# Mutating an antibody Fv against a Streptomyces phosphopantetheine-binding protein

The target is a phosphopantetheine-binding protein from an unclassified Streptomyces, or possibly one domain of it: MEADWPEEFETLVRGYLPRLRDEDRLHPDSDLINLGLDSLNAVGLLLDLEGAFDVMVPADGLNIRTVQSPSSLWSTIDELRKA

The starting Fv, numbered sequentially along each chain, is: VH: QVQLVQSGAEVKKPGSSVKVSCKASGGTFRNYMVGWVRQAPGQGLEWVGSVVPLLLMTNYARKFQGRVTITADKSSNIAYMELTSLRFEDTAVYYCARSPIVTDSATKRTTLQGADVWGQGTTVTVSS VL: QSALTQPPSASGSPGQSVTISCTGTYNEINDDSLVSWYQQHAGKVPKLMIFENSKRPSGVPDRFSGSKSGNTASLTVSGLQAEDEADYYCSSYVEDEERVVFGGGTKLTVL

Predicted complex (target, then binder):
Amino acid sequence: MEADWPEEFETLVRGYLPRLRDEDRLHPDSDLINLGLDSLNAVGLLLDLEGAFDVMVPADGLNIRTVQSPSSLWSTIDELRKA
Amino acid sequence: QVQLVQSGAEVKKPGSSVKVSCKASGGTFRNYMVGWVRQAPGQGLEWVGSVVPLLLMTNYARKFQGRVTITADKSSNIAYMELTSLRFEDTAVYYCARSPIVTDSATKRTTLQGADVWGQGTTVTVSS
Amino acid sequence: QSALTQPPSASGSPGQSVTISCTGTYNEINDDSLVSWYQQHAGKVPKLMIFENSKRPSGVPDRFSGSKSGNTASLTVSGLQAEDEADYYCSSYVEDEERVVFGGGTKLTVL
Repeated sequence: MEADWPEEFETLVRGYLPRLRDEDRLHPDSDLINLGLDSLNAVGLLLDLEGAFDVMVPADGLNIRTVQSPSSLWSTIDELRKA
Repeated sequence: QVQLVQSGAEVKKPGSSVKVSCKASGGTFRNYMVGWVRQAPGQGLEWVGSVVPLLLMTNYARKFQGRVTITADKSSNIAYMELTSLRFEDTAVYYCARSPIVTDSATKRTTLQGADVWGQGTTVTVSS
Repeated sequence: QSALTQPPSASGSPGQSVTISCTGTYNEINDDSLVSWYQQHAGKVPKLMIFENSKRPSGVPDRFSGSKSGNTASLTVSGLQAEDEADYYCSSYVEDEERVVFGGGTKLTVL
């Protein structure tokens, strides 16, 4: 149940989730789309994460599943920054 | 110079399907929404649906839900719109257009700008 | 799904100013909404004239201006010229529903 991502990642992700209250936990399997990550905000979030972690996510590896949960999104970023 | 080049005109029978393509040349779709907009003869512009190709996320106008599928091939920069169960009133010019997706870094608000590049249009005629 | 409300026609003489209105529901046009305007000459593809309520793309003359107040956006064409004769459409992105909505269109005639 512990978050496996840096605080910087959580801060950025929370900024794009209007349906997540400050007191709510962000779980690895939370449904980001249900928490308010719409089509435009998903692009914005991904680009912000690329800037924050100095990575460029290849387009061919991206789809709706990439932004579906914090764990899927973080694992995508984490793999690229460690390469 | 970015151009959107659409597939050629189609003549279809009622009850059949049509698939229109839209290829971007001289640019990519990375930070864009690709919208499909139709215009029946003598009528105004009507939004059919859109795709965000970067993430393959789609949205459809309520009246087309269940009949339209919008897809994209990111590697070739082609978007597609498929409309099924065609009716006479589906006779129209179908446009693709791209709209920039822009994020304000201070507020984290992401917005959609106006459609700055339009395809040449694809005439779909539904005739018996 | 209803269109944004525009007058079906507008007219003016060369050199005059004409304003075309575009009215929506609160969800369609509100303080946070970003309205675009398109020009379409007969037989041509639409061209973006105004975005983000009042901004002009490169190459659009400054006699085209846009504004928004309440649930109504406006396009003003000043110094009206013969080539301004066209159909004009407003458009808004309805964020809550992730939908684009167009106005019904206004045929602008230059007398």

All structures and outcomes here come from computational prediction, and none reflects a measurement of binding.

Design 1. Light-chain Glu98His is predicted to be damaging, so the starting Fv remains the incumbent. In CDR-L3, the glutamate rests against target Asp38 and hydrogen-bonds to both the backbone and the side chain of target Ser39. Histidine keeps the Asp38 contact but makes neither bond. Losing those bonds probably costs more than is gained by removing a negative charge beside an aspartate.

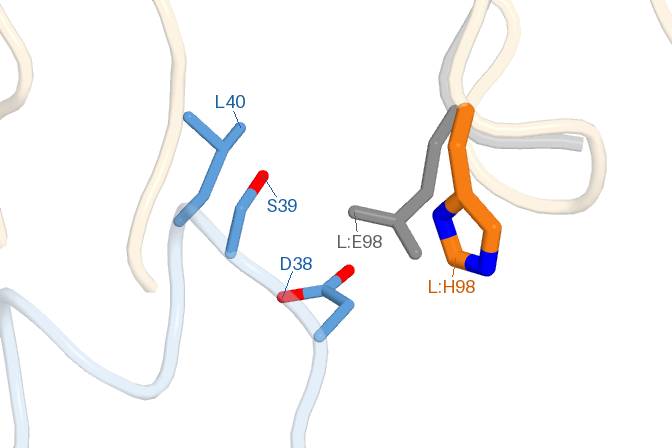
Light-chain Glu98His, with the old side chain in gray, the new one in orange, and target Asp38, Ser39 and Leu40 in blue. Throughout, dashed lines are the polar contacts of just the one model drawn; the discussion ignores those that don't recur across predictions.

Design 2. Heavy-chain Ala106Glu leaves predicted affinity about the same and is not kept. Neither side chain makes a steady contact with the target from this CDR-H3 position, so the added charge appears to have nothing to attract or repel.

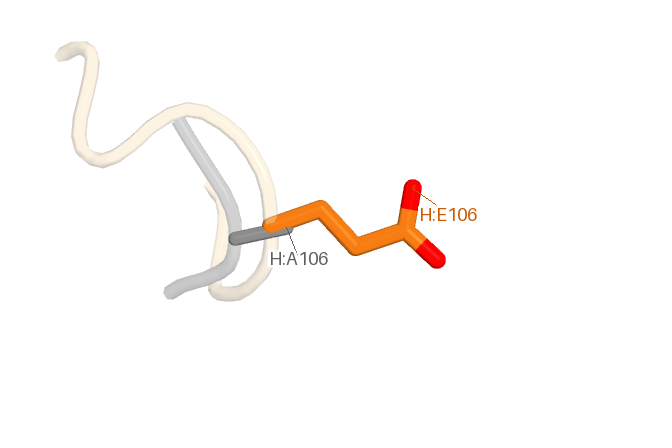
Heavy-chain Ala106Glu, with no target residue near enough to be drawn.

Design 3. With light-chain Tyr93Lys, predicted affinity decreases and the incumbent stays. The CDR-L3 tyrosine lies against target Leu40. Lysine still reaches that leucine, and light-chain Glu98 gains some packing against target Ser39, so there is no obvious missing contact. A flexible, charged chain may simply cover a hydrophobic residue less well than a broad aromatic ring does.

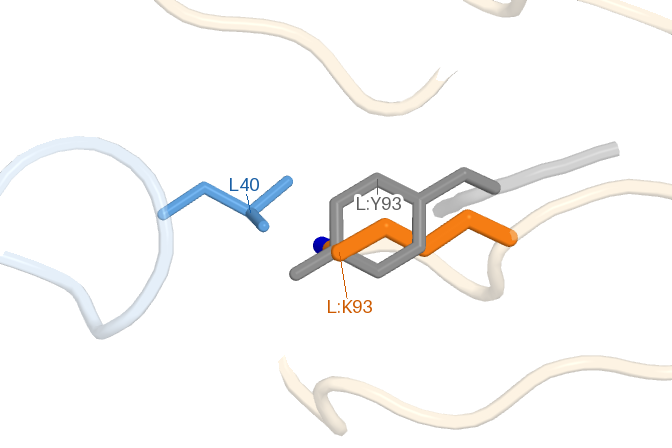
Light-chain Tyr93Lys beside target Leu40.

Design 4. Heavy-chain Ile101Pro is predicted to be damaging and is dropped. Isoleucine in CDR-H3 fits against target Leu40 and Val43, whereas proline only grazes them. Heavy-chain Leu55 also loses its contact with target Val43. The likely cost is poorer coverage of this hydrophobic helix face, and proline's constrained backbone may also disturb the loop.

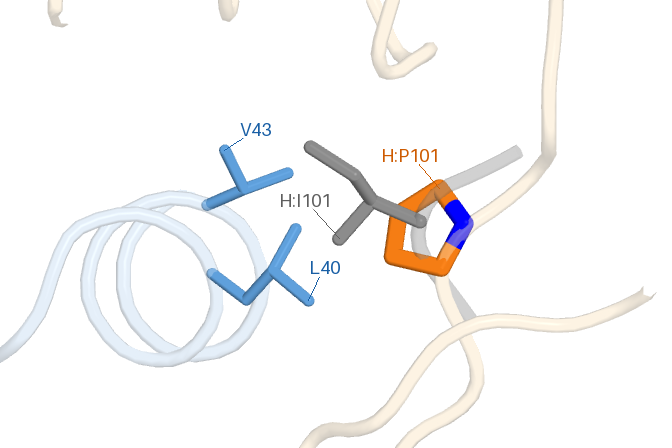
Heavy-chain Ile101Pro with target Leu40 and Val43.

Design 5. Heavy-chain Thr111Ser is predicted to be tolerated, but does not displace the incumbent. Both versions of this CDR-H3 residue merely brush target Leu40. Serine keeps the hydroxyl and gives up a methyl group that seems to contribute little to the interface.

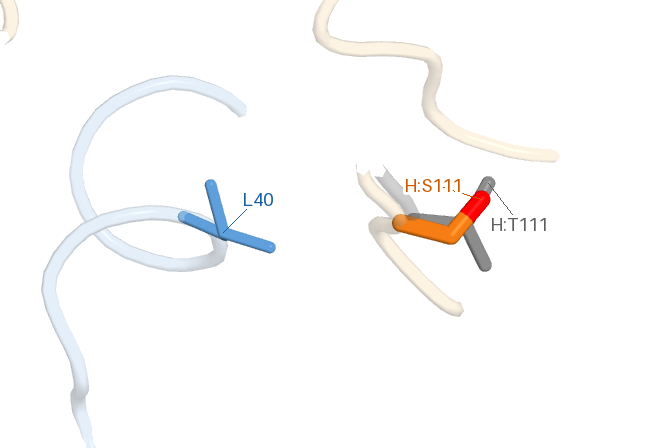
Heavy-chain Thr111Ser near target Leu40.

Design 6. Predicted affinity is essentially unchanged by light-chain Glu98Asp, and glutamate is retained. The shorter acid still hydrogen-bonds to the side chain of target Ser39, but loses the bond to its backbone and the packing against target Asp38. Elsewhere, heavy-chain framework residue Lys74 shifts its packing from target Ala59 to Asp60. Taken with the histidine result, this suggests that keeping a hydrogen bond to the serine matters more than touching Asp38.

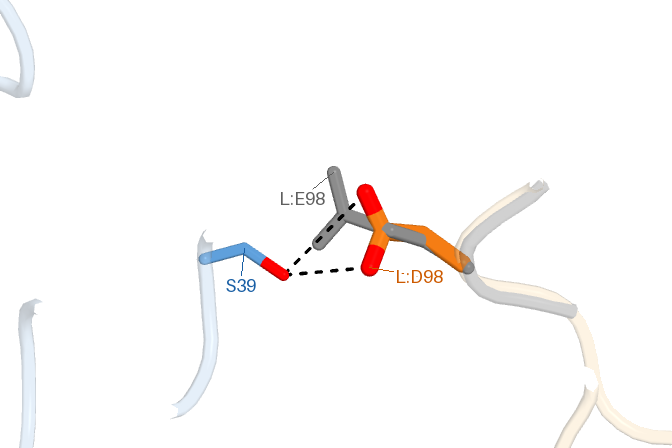
Light-chain Glu98Asp at target Ser39, with the old binder overlaid on the new pose.

Design 7. Heavy-chain Asn31Leu is predicted to be advantageous, and this design becomes the incumbent. The CDR-H1 asparagine makes only glancing contact with target Leu47, while leucine settles against it. The two side chains are similar in shape, so the gain plausibly comes from offering a hydrophobic surface a nonpolar partner in place of an amide.

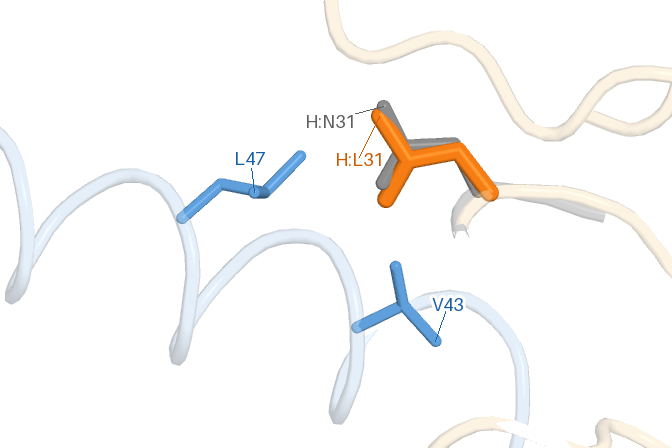
Heavy-chain Asn31Leu with target Val43 and Leu47.

Design 8. Heavy-chain Leu31Asp decreases predicted affinity, so the leucine stays. Aspartate still lies against target Leu47, which probably means stripping water from a charge without giving it a partner. Other contacts move too. Heavy-chain Leu55 loses its packing with target Asn63 and its backbone hydrogen bond with target Ile64, and heavy-chain Asn59 loses a bond to target Ser39. New contacts from heavy-chain Leu54 to target Leu47 and from heavy-chain Thr110 to the backbone of target Asn41 evidently do not compensate.

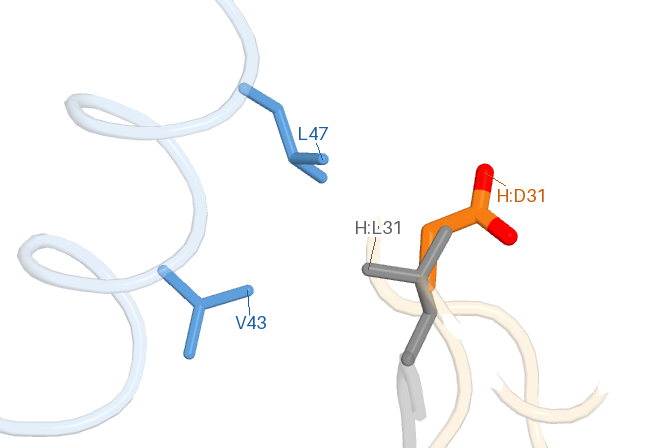
Heavy-chain Leu31Asp with target Val43 and Leu47.

Design 9. Heavy-chain Leu55Phe is predicted to be tolerated and is not carried forward. In the incumbent, this CDR-H2 leucine sits among target Ala42, Leu62, Asn63 and Val67 and forms a backbone-to-backbone hydrogen bond with target Ile64. Phenylalanine preserves all of that and also reaches target Val43 and Leu46. At target Ser39, heavy-chain Val52 gains a contact while heavy-chain Asn59 loses its hydrogen bond. The site appears to have room for a ring, but the extra packing brings no net benefit.

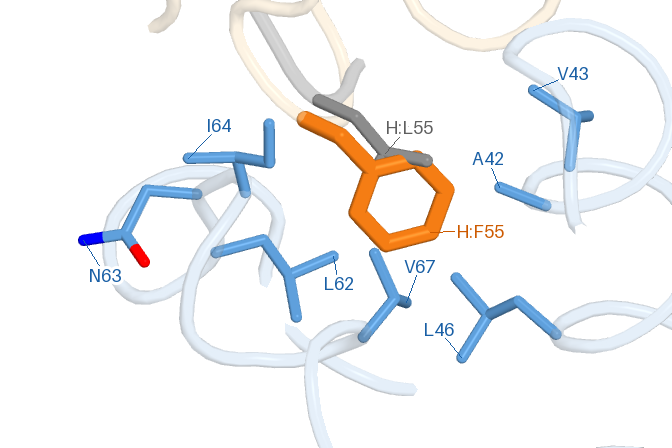
Heavy-chain Leu55Phe among target Ala42, Val43, Leu46, Leu62, Asn63, Ile64 and Val67.

Design 10. Heavy-chain Thr110Asn makes little difference to predicted affinity, and the incumbent stands. Both CDR-H3 residues contact target Leu40 and Asn41, but only threonine hydrogen-bonds to the latter. The salt bridge between heavy-chain Lys108 and target Asp48 also disappears. These polar links seem dispensable here, perhaps because water can replace them at little cost.

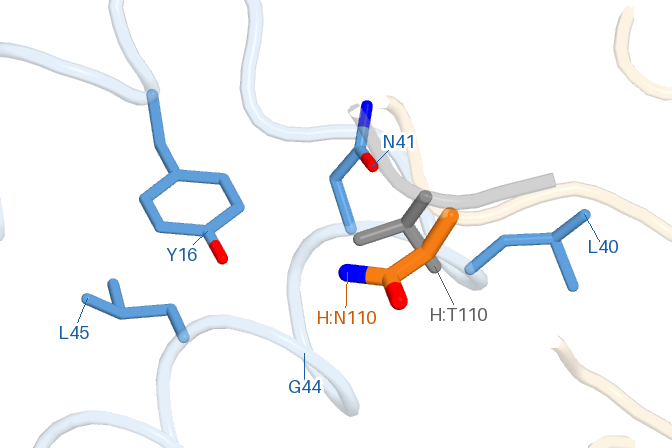
Heavy-chain Thr110Asn with target Tyr16, Leu40, Asn41, Gly44 and Leu45.

Design 11. Light-chain Tyr93Ala is predicted to be damaging and is discarded. Alanine is too short to maintain the tyrosine's contact with target Leu40. Around target Ser39, light-chain Glu98 gains packing and heavy-chain Asn59 loses its hydrogen bond. Since both lysine and alanine fall short, the position probably needs a broad, largely nonpolar surface as well as reach.

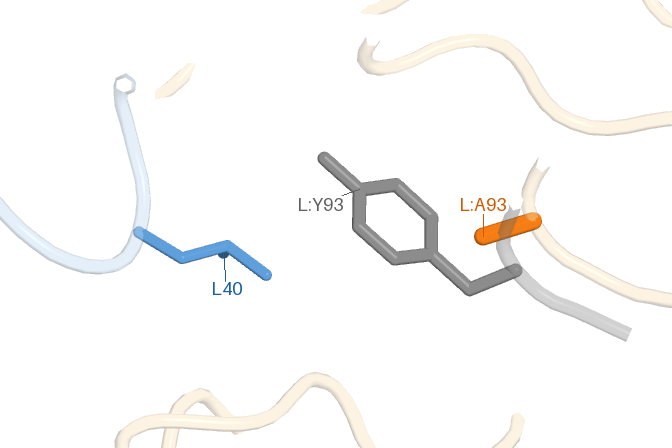
Light-chain Tyr93Ala beside target Leu40.

Design 12. Predicted affinity decreases with heavy-chain Leu55Met, so the mutation is left behind. Methionine keeps the backbone bond to target Ile64 and the contacts with target Ala42 and Val67, but exchanges target Leu62 and Asn63 for Leu46. Leucine and phenylalanine both touch those two loop residues, which suggests that covering them matters and that hydrophobicity alone is insufficient.

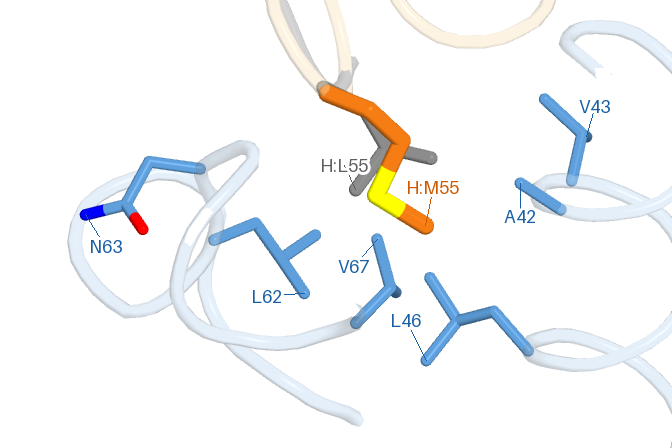
Heavy-chain Leu55Met among target Ala42, Val43, Leu46, Leu62, Asn63 and Val67.

Design 13. Heavy-chain Leu54Phe is predicted to be damaging, leaving the incumbent in place. This CDR-H2 leucine contacts target Leu46 and Leu62, and phenylalanine adds target Val43 and Ala59. However, neighboring heavy-chain Leu55 loses target Asn63 and Val67 while picking up Leu46. The larger ring may gain its contacts by pushing its neighbor out of a better position.

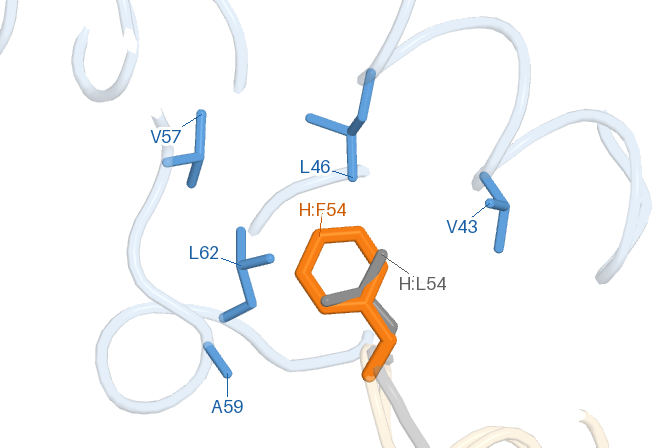
Heavy-chain Leu54Phe with target Val43, Leu46, Val57, Ala59 and Leu62.

Design 14. With heavy-chain Thr103His, predicted affinity increases, and the mutation joins Asn31Leu in the incumbent. The CDR-H3 threonine only skims target Tyr16 and Gly44. Histidine fits against target Tyr16, Gly44, Leu47 and Asp48, and hydrogen-bonds to Tyr16, Asp48 and the Gly44 backbone. Heavy-chain Ser105 also gains a bond to target Asp48, although heavy-chain Lys108 loses its salt bridge there and heavy-chain Thr110 loses its packing against target Asn41. A ring that can both fill space and form hydrogen bonds seems well matched to this partly polar patch.

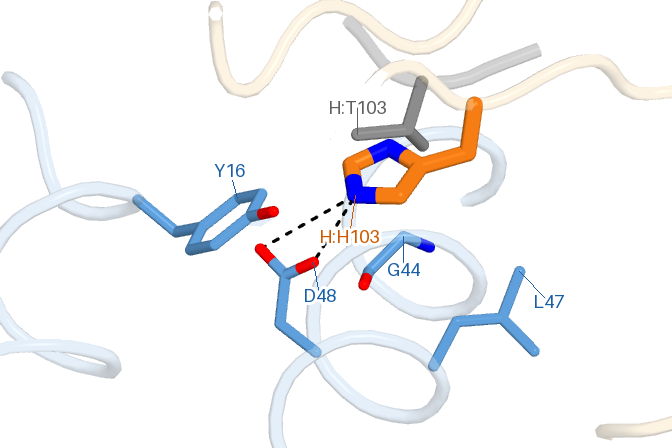
Heavy-chain Thr103His with target Tyr16, Gly44, Leu47 and Asp48.

Design 15. Heavy-chain Leu54Phe, now made alongside heavy-chain His103, again decreases predicted affinity and is not kept. In this background the leucine touches target Ala59 and Leu62, and phenylalanine adds target Val43. Once more heavy-chain Leu55 gains target Leu46 and loses target Asn63. The recurring shift supports the idea that extra bulk here disturbs the adjacent residue.

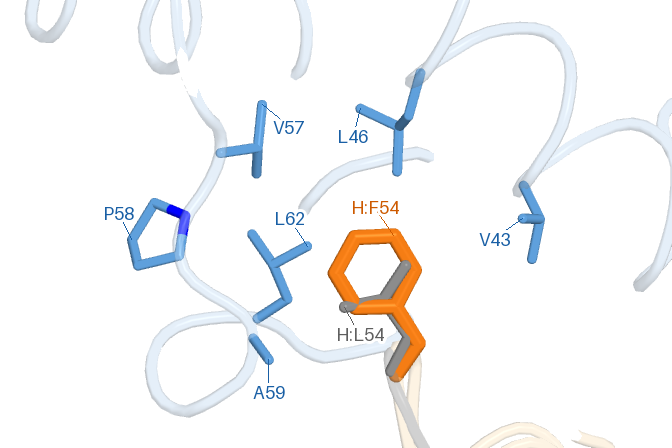
Heavy-chain Leu54Phe with target Val43, Leu46, Val57, Pro58, Ala59 and Leu62.

The best design overall carries heavy-chain Asn31Leu + Thr103His. It is predicted to be far better than the starting Fv, and its interface is modelled with confidence.

Its sequence is: VH: QVQLVQSGAEVKKPGSSVKVSCKASGGTFRLYMVGWVRQAPGQGLEWVGSVVPLLLMTNYARKFQGRVTITADKSSNIAYMELTSLRFEDTAVYYCARSPIVHDSATKRTTLQGADVWGQGTTVTVSS VL: QSALTQPPSASGSPGQSVTISCTGTYNEINDDSLVSWYQQHAGKVPKLMIFENSKRPSGVPDRFSGSKSGNTASLTVSGLQAEDEADYYCSSYVEDEERVVFGGGTKLTVL

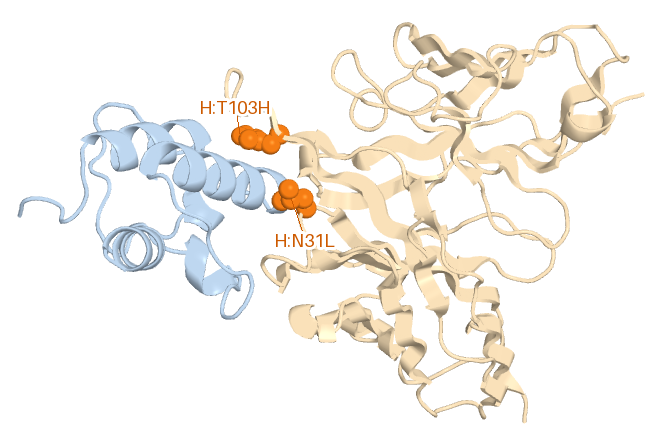
The whole final complex, with the target in pale blue, the binder in pale orange, and the side chains from heavy-chain Asn31Leu + Thr103His as orange spheres.

For this target, the predictions favor a binder that covers the hydrophobic helix face formed by Leu40, Val43 and Leu47. That calls for nonpolar side chains at heavy-chain 31 and 101, here leucine and isoleucine, and an aromatic ring at light-chain 93. Beside the helix, heavy-chain 54 does better with leucine than with phenylalanine. Heavy-chain 55 accepts either, apparently because both keep the backbone bond to target Ile64 and the contact with target Asn63.

Around that core, the predictions favor well-placed polar groups: histidine at heavy-chain 103 to engage target Tyr16, Gly44 and Asp48, and glutamate or aspartate at light-chain 98 to hydrogen-bond to target Ser39. Heavy-chain Arg30 forms a salt bridge with target Glu50, and heavy-chain Lys74 bonds to the backbone of target Ala59 and Leu62, though no mutation tests their importance. Heavy-chain 106, 110 and 111 tolerate the substitutions tried.

The changes to avoid, on these predictions, are charges against target Leu40 or Leu47, side chains too short to reach the helix, histidine at light-chain 98, and CDR-H2 mutations that draw heavy-chain 55 away from target Asn63, even when they add contacts elsewhere.